# Editing a nanobody against a YpeB PepSY protein

The target is the bacterial sporulation protein YpeB PepSY1 and PepSY2 domain-containing protein.

Target sequence, possibly a single domain: MIGGHVVWYLYNREVGNLTIDINKAKQIGKDFLKSRGYPNMKESYYLETHGVATINYAYTEDGITYYTDLIKVKVALDNGEVVGFEGNGYLMNHAERNLGQPKLTEAEARQKVLRGENIKSSGLALIPTDYGTEILCYEFVGKLSGKDFLVYINANTGVEEQVLMIINSEEGTLTM

Starting nanobody, numbered sequentially along the chain: EVQLVESGGGLVQAGGSLRLSCVASGISGRSLAQAWYRQPPGNERDWVATIIIFFTEYADSVKGRFTVSRDNAKNTLYLQMNSLEPEDTATYYCWDSYSDIWGQGTLVTVSS

Here is the predicted structure of the unmutated complex.
Amino acid sequence: MIGGHVVWYLYNREVGNLTIDINKAKQIGKDFLKSRGYPNMKESYYLETHGVATINYAYTEDGITYYTDLIKVKVALDNGEVVGFEGNGYLMNHAERNLGQPKLTEAEARQKVLRGENIKSSGLALIPTDYGTEILCYEFVGKLSGKDFLVYINANTGVEEQVLMIINSEEGTLTM
Amino acid sequence: EVQLVESGGGLVQAGGSLRLSCVASGISGRSLAQAWYRQPPGNERDWVATIIIFFTEYADSVKGRFTVSRDNAKNTLYLQMNSLEPEDTATYYCWDSYSDIWGQGTLVTVSS
Repeated sequence: MIGGHVVWYLYNREVGNLTIDINKAKQIGKDFLKSRGYPNMKESYYLETHGVATINYAYTEDGITYYTDLIKVKVALDNGEVVGFEGNGYLMNHAERNLGQPKLTEAEARQKVLRGENIKSSGLALIPTDYGTEILCYEFVGKLSGKDFLVYINANTGVEEQVLMIINSEEGTLTM
Repeated sequence: EVQLVESGGGLVQAGGSLRLSCVASGISGRSLAQAWYRQPPGNERDWVATIIIFFTEYADSVKGRFTVSRDNAKNTLYLQMNSLEPEDTATYYCWDSYSDIWGQGTLVTVSS
């Protein structure tokens, strides 16, 4: 424990018959985080393996999702027990940030998106770079030719930082 | 036409390291998710590691020993495997979420 906080927790056990769906697991993980002093967390992507959902939560503040500040919670799908917690991503990166206001509006950033007419939702996100820096972006979610896409447009420069395409977008699971 | 080609497998002694590569061709964009799977001799294919947007995820059996990464300029997915153990012996496959296809696999044999 660091500073009286649990930084990392894992309890391996056999998982019995599954009774918990992923939406319940997401809520269990969120309630667990709130009870441990992390109330401003939003679920993002999850993986389900051997009856355990590993759910990623990102910090949120003022309408911005911080993909730099992540906590993972493992929820056993047989009874909803929290069997894992990885808070080091959040604890290492979480800091008060002075991001300022975006130089571009959502509408201006939307115009930078190829096939922007297919956008279904948008929001502000702070994303990490491969160089250890952070970029404030507009995150656009849409559908093109039966595939979902994500586009990150730099909120200050209008540069297209990332474009991602997926086949199976709605729940974000990769367990097969 | 989309193709995934794995390479970098081989024979290595326990405790050793290997770096696997998966080169993608014919893909017109970056996939949201790419993954490594392995099939031990006589067993089913098991998930190993995933890279998805800003996240990496690992099977418990490889966490701390394996690292997944990608090089977008080369359209290449990597798996760095350290501290290899005999139970890591398997054919390793890459998978791409955009095309939902698999490569031909690359064999890793870890001897004691």

No affinity measurements back this account: all structures and binding outcomes are computed predictions.

## Binder Glu57 and the CDR3 loop

The first candidate applies E57L and S99R to the starting nanobody, our initial template. The likely effect is that binding gets weaker. In the template, binder Glu57 in CDR2 lies against target Leu47 and Lys72 and forms a salt bridge with the lysine, while binder Ser99 in CDR3 has no lasting contact. The candidate cannot be placed reliably on the target, so its contacts are unknown. Leucine cannot pair with a positive charge, which may explain the loss, but the edits are not tested separately. Neither is kept.

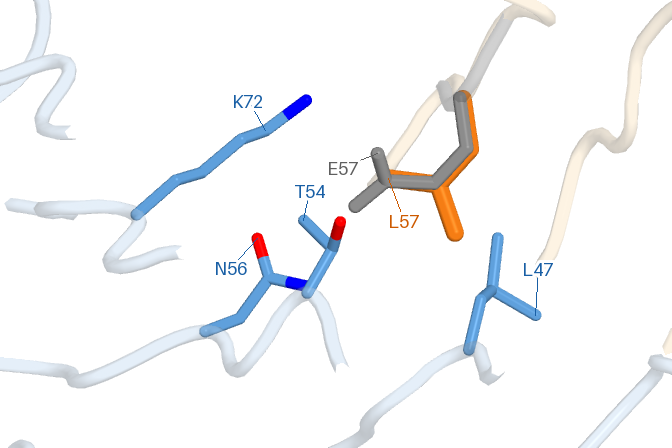
E57L, overlaid on the template's pose, is shown near target Leu47, Thr54, Asn56 and Lys72, with the old side chain gray, the new one orange and target residues blue. Here and below, any dashes link polar atoms that lie close in one sampled model; the text goes by what most predictions agree on, which may be fewer bonds.

The variant with Y98D and S99K, both in CDR3, is thought to leave this binder about as able to bind the target. Binder Tyr98 rests on target Lys147 and Met165, with a backbone hydrogen bond to Lys147. Asp98 only grazes target Ile167, and binder Lys99 finds no steady partner. Binder Arg30 and Leu32 also lose their backbone hydrogen bonds to target Met165, while framework Asn72 gains one to target Asp130. The contacts do not explain why these losses cost so little. The template stays.

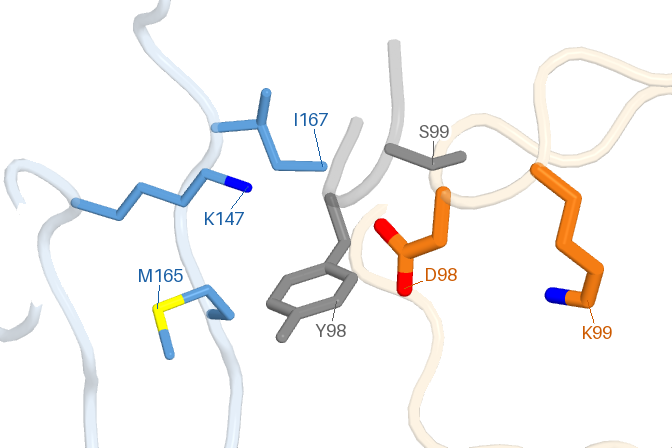
Y98D and S99K are shown with target Lys147, Met165 and Ile167.

## CDR1 and the aromatic residues of CDR2

Following G29Y and L32A in CDR1, predicted binding is enhanced. Binder Gly29 has no steady contact, whereas Tyr29 lays its ring against target Leu144 and Met165. Binder Ala32 gives up the leucine's contact with target Leu164, but still touches Ile166 and keeps the backbone hydrogen bond to Met165, which needs no long side chain. Covering more greasy surface with the tyrosine is a plausible source of the gain, though either edit could contribute. This candidate becomes the template.

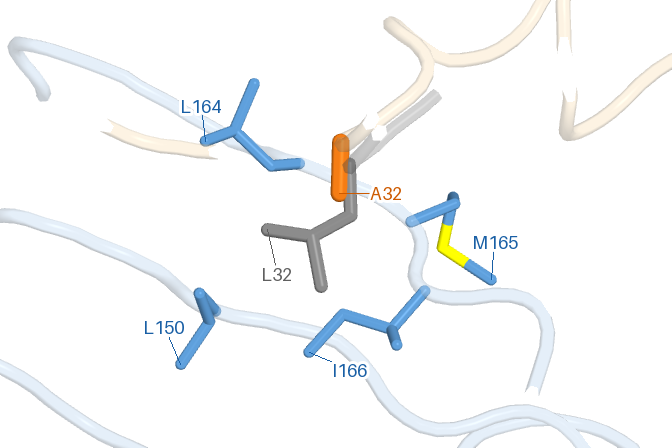
L32A is shown with target Leu150, Leu164, Met165 and Ile166.

The likely effect of F55L in CDR2 and Y98H in CDR3 is that binding gets much weaker. Binder Phe55 spans target Ser44, Tyr45, Asn56, Tyr67 and Leu70. Leu55 picks up target Leu174 but no longer reaches Ser44 or Tyr67. Binder His98 merely brushes target Lys147, Met165 and Ile167. The pose shifts, and binder Arg30 loses its backbone bond to Met165. Since the earlier candidate shed the packing of Tyr98 at little cost, the missing phenylalanine ring is the likelier cause. The template is unchanged.

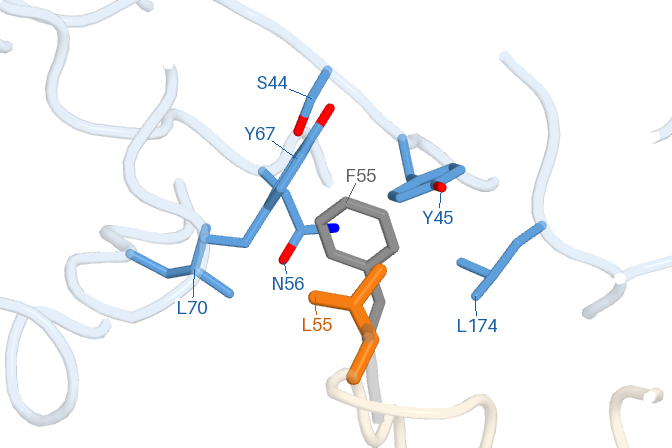
F55L is shown with target Ser44, Tyr45, Asn56, Tyr67, Leu70 and Leu174.

The variant with Y29S and F54Q is thought to leave this binder far less able to bind the target. Binder Phe54 in CDR2 sits among target Tyr67, Ile127, Pro128 and Tyr152, a largely nonpolar pocket that should suit a ring better than glutamine's amide. Serine at binder position 29 is also probably too short to cover target Leu144 and Met165 as tyrosine does. No dependable pose emerges, and both edits are dropped.

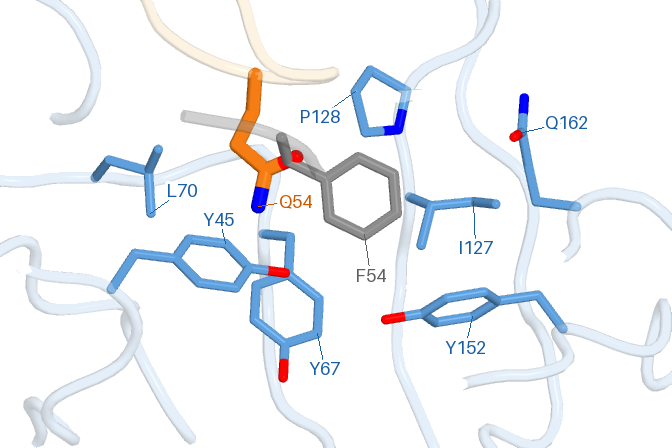
F54Q is shown with target residues including Tyr67, Ile127, Pro128 and Tyr152.

## The flanks of the interface and the CDR2 loop

Following I53L in CDR2 and Y98L in CDR3, binding is predicted to be enhanced. Binder position 53 contacts target Leu150 with either side chain. Binder Leu98 retains the tyrosine's packing against target Lys147 and Met165 and adds Ile167. A flexible, nonpolar side chain may fit well against methionine, isoleucine and the hydrocarbon stem of lysine, although the credit belongs to the pair of edits. Both enter the template.

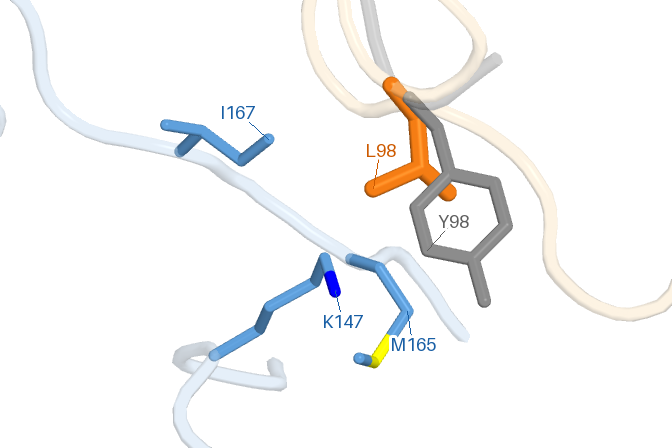
Y98L is shown with target Lys147, Met165 and Ile167.

The likely effect of S31V and E57V is that binding gets much weaker. Binder Ser31 in CDR1 only skims target Leu164 and Met165. Binder Glu57 does more, resting on target Leu47 and Lys72, hydrogen bonding to Asn56 and pairing with the charge of Lys72. Valine's side chain can make neither polar interaction, and the candidate has no trustworthy pose. As with leucine at 57, loss of the carboxylate is the natural suspect. The template stands.

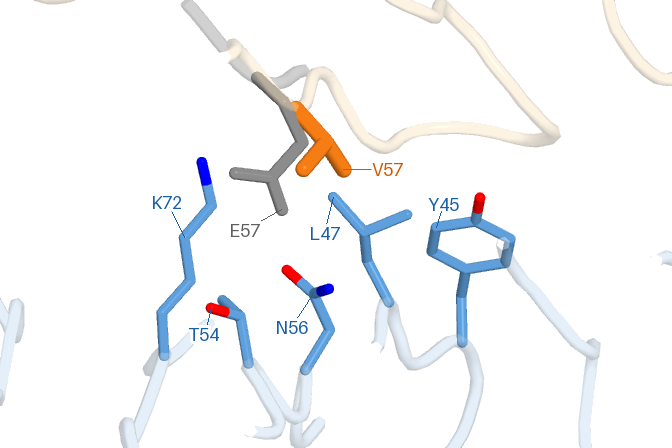
E57V is shown with target Tyr45, Leu47, Thr54, Asn56 and Lys72.

The variant with S31R and F54N is thought to leave this binder much less able to bind the target. Arginine puts bulk and charge where binder Ser31 lightly touches target Leu164 and Met165. Asparagine offers a small polar group to the pocket of target Tyr67, Ile127, Pro128 and Tyr152. Either change could be unfavorable, and without a reliable pose the contacts cannot separate them. Neither is carried forward.

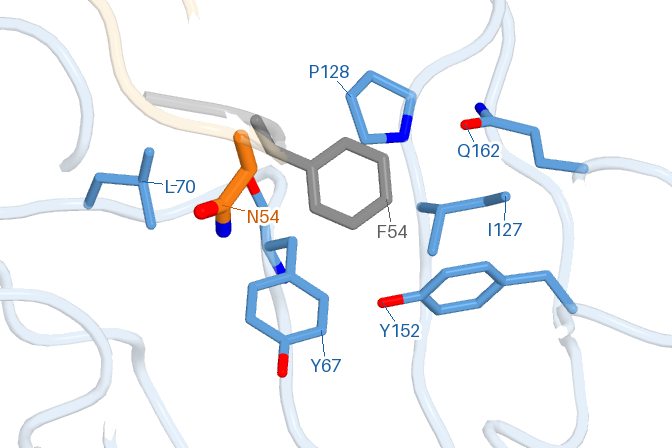
F54N, overlaid on the template's pose, is shown with target residues including Tyr67, Ile127, Pro128 and Tyr152.

Following I52V and F54A in CDR2, predicted binding is sharply reduced. Valine shortens binder Ile52, which leans on target Tyr45, and alanine removes the ring of binder Phe54 from its pocket. Again the binder cannot be placed with confidence. Alanine adds no polar group, so the shared problem at position 54 may be an unfilled pocket. The template remains as it is.

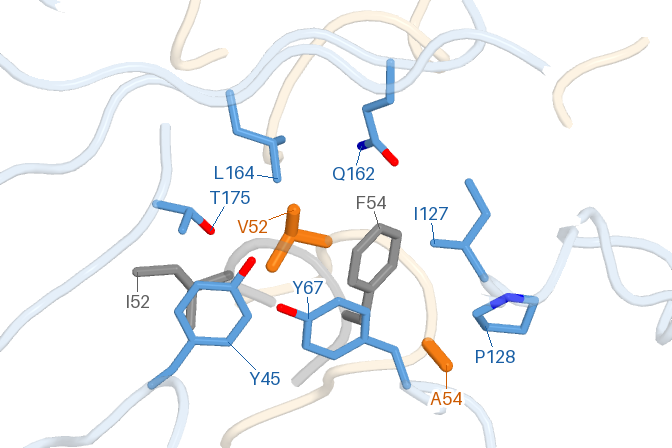
I52V and F54A are shown with target residues including Tyr45, Tyr67, Ile127, Pro128 and Leu164.

## Around the target's Leu164 to Ile167 stretch

The likely effect of A32L and Q34M in CDR1 is that binding gets neither stronger nor weaker. The restored binder Leu32 keeps the backbone bond to target Met165 and the contact with Ile166, and also reaches Tyr45. Binder position 34 has no steady partner before or after. Binder Leu53 gains target Tyr45 and Tyr67, and framework Trp47 meets target Thr49. Extra contacts therefore need not mean a better prediction. The template keeps Ala32 and Gln34.

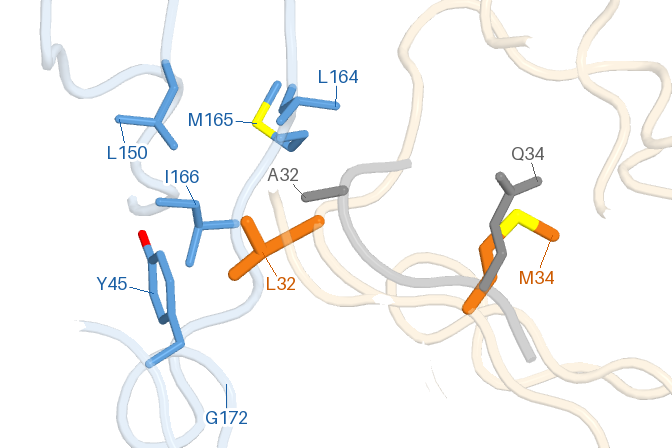
A32L and Q34M are shown with target residues including Tyr45, Leu164, Met165 and Ile166.

The variant with I52L and F55I, both in CDR2, is thought to leave this binder far less able to bind the target. Binder Leu52 keeps target Tyr45 and adds Leu164 and Leu174. Binder Ile55, like leucine before it, touches target Leu174 but loses Ser44 and Tyr67. Elsewhere, binder Tyr29 leaves target Met165, and binder Asn72 loses a hydrogen bond to target Gln162. The recurring pattern at 55 suggests that the site needs the reach of a flat ring as well as hydrophobicity. These edits are set aside.

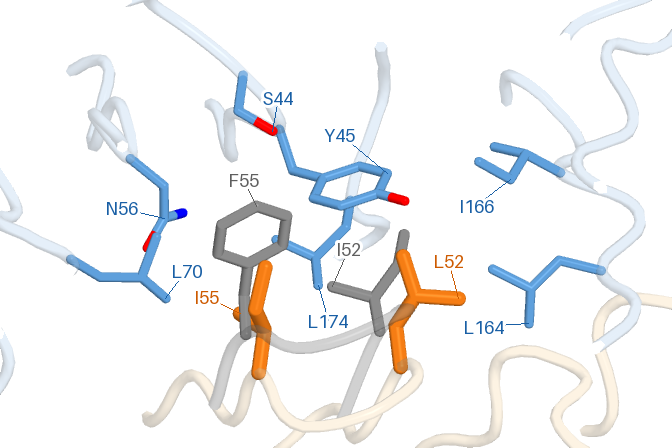
I52L and F55I are shown with target residues including Ser44, Tyr45, Asn56, Leu70, Leu164 and Leu174.

Following A33Q in CDR1 and S99Y in CDR3, modelled binding is enhanced. Neither original residue has a steady contact in the template. Binder Gln33 just brushes target Ile167, binder Tyr99 still has no regular partner, and binder Ala32 now packs against target Leu164. These small changes do not really explain the gain, which might instead come from how the loops are held. This candidate becomes the template.

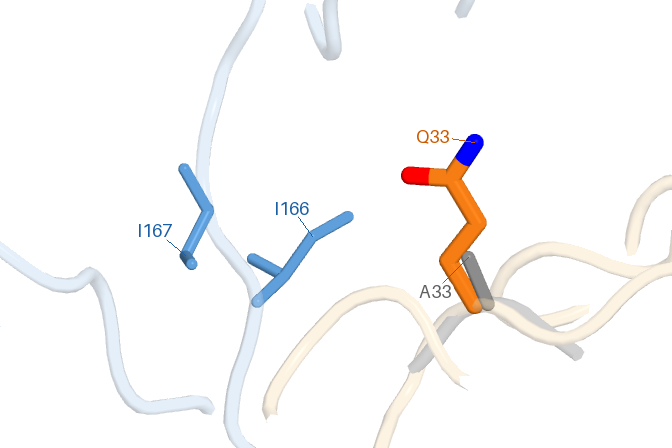
A33Q is shown with target Ile166 and Ile167.

## Where CDR2 and CDR1 meet the target

The likely effect of F54T and E57H in CDR2 is that binding gets much weaker. Threonine is probably too small for the pocket that binder Phe54 occupies. Histidine can form hydrogen bonds, but lacks the negative charge with which binder Glu57 engages target Lys72. No credible pose is found, in keeping with the earlier replacements at both positions. The template is retained.

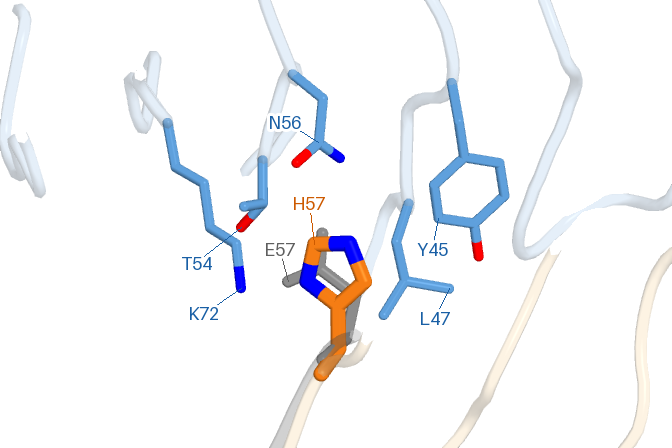
E57H is shown with target Tyr45, Leu47, Thr54, Asn56 and Lys72.

The variant with R30M and F54I is thought to leave this binder much less able to bind the target. In CDR1, binder Met30 preserves the arginine's backbone bond to target Met165. Binder Ile54 still touches target Tyr67 and Pro128 but loses Ile127 and Tyr152, and binder Asn72 loses its hydrogen bonds to target Asp130 and Gln162. Isoleucine is the only replacement at 54 to retain a pose, yet it appears to fill just part of the pocket. Neither edit is kept.

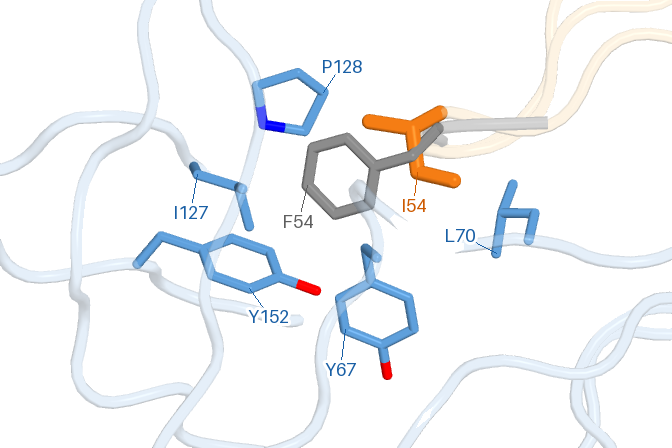
F54I is shown with target Tyr67, Leu70, Ile127, Pro128 and Tyr152.

Following A32Y and L53F, predicted binding is greatly reduced. Binder Tyr32 reaches target Tyr45 and Ile167 and hydrogen bonds to the backbone of Ile167, but gives up Leu164 and the backbone bond to Met165. Binder Phe53 keeps target Leu150 and trades Tyr152 for Tyr67 and Leu164. Meanwhile, binder Ile52, Phe55 and Glu57 lose target Ile166, Tyr67 and Leu47, respectively. The added rings may crowd their neighbors out of place. The template is unchanged.

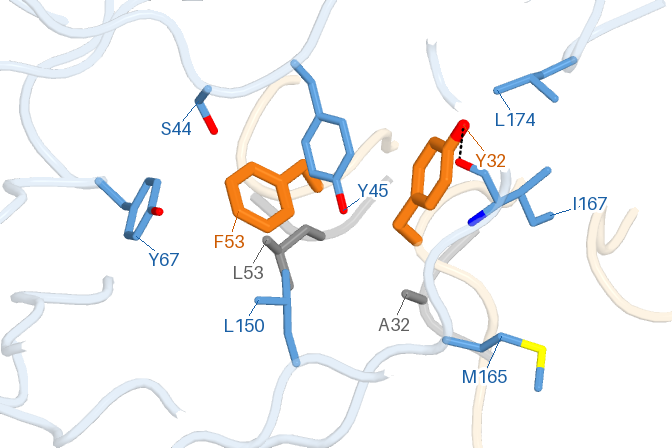
A32Y and L53F are shown with target residues including Tyr45, Tyr67, Leu150, Met165 and Ile167.

The likely effect of A32L in CDR1 and S97A in CDR3 is that binding gets weaker. Binder Leu32 keeps the alanine's contacts and adds target Leu174, while binder position 97 only grazes target Ile167 either way. However, binder Ile52 loses target Ile166, and binder Leu98 loses target Lys147. Leu32 came at no net cost alongside Q34M, so the decline may reflect the missing serine hydroxyl or the different template. Both edits are dropped.

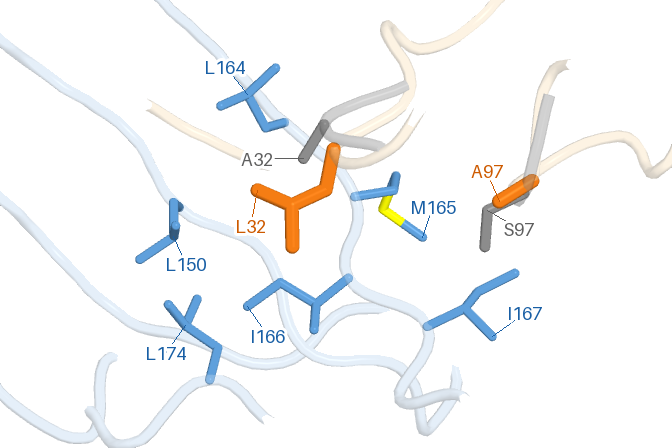
A32L and S97A are shown with target residues including Leu164, Met165, Ile166, Ile167 and Leu174.

## The interface as a whole

The best design is the template formed when A33Q and S99Y join G29Y, L32A, I53L and Y98L. Its interface is modelled with confidence, and it is predicted to bind far better than the starting nanobody.

Final sequence: EVQLVESGGGLVQAGGSLRLSCVASGISYRSAQQAWYRQPPGNERDWVATIILFFTEYADSVKGRFTVSRDNAKNTLYLQMNSLEPEDTATYYCWDSLYDIWGQGTLVTVSS

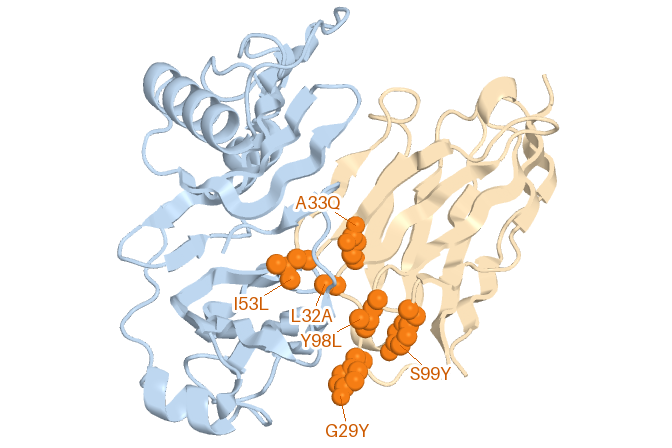
The final complex is shown with the target pale blue, the binder pale orange and the side chains that differ from the start as orange spheres.

The predictions favor a binder anchored by CDR2. Phe54 fills the pocket of target Tyr67, Ile127, Pro128 and Tyr152, Phe55 spreads across target Ser44, Tyr45, Asn56, Tyr67 and Leu70, and Glu57 supplies a carboxylate to target Lys72 and Asn56. Every candidate that replaces one of these fares worse, although each also carries another edit.

Around that core, the predictions favor nonpolar cover for the target's Leu164 to Ile167 stretch, with binder Tyr29 on Met165, Leu98 on Lys147, Met165 and Ile167, and backbone bonds from binder positions 30 and 32 to Met165. Alanine suffices at 32, and medium aliphatic side chains suit binder positions 52 and 53, beside target Tyr45 and Leu150. Binder Gln33 and Tyr99 are favored as a pair, for reasons that remain unclear. The changes to avoid, on these predictions, are smaller or nonaromatic side chains at binder positions 54 and 55, loss of the negative charge at 57, and bulky rings at 32 and 53 together.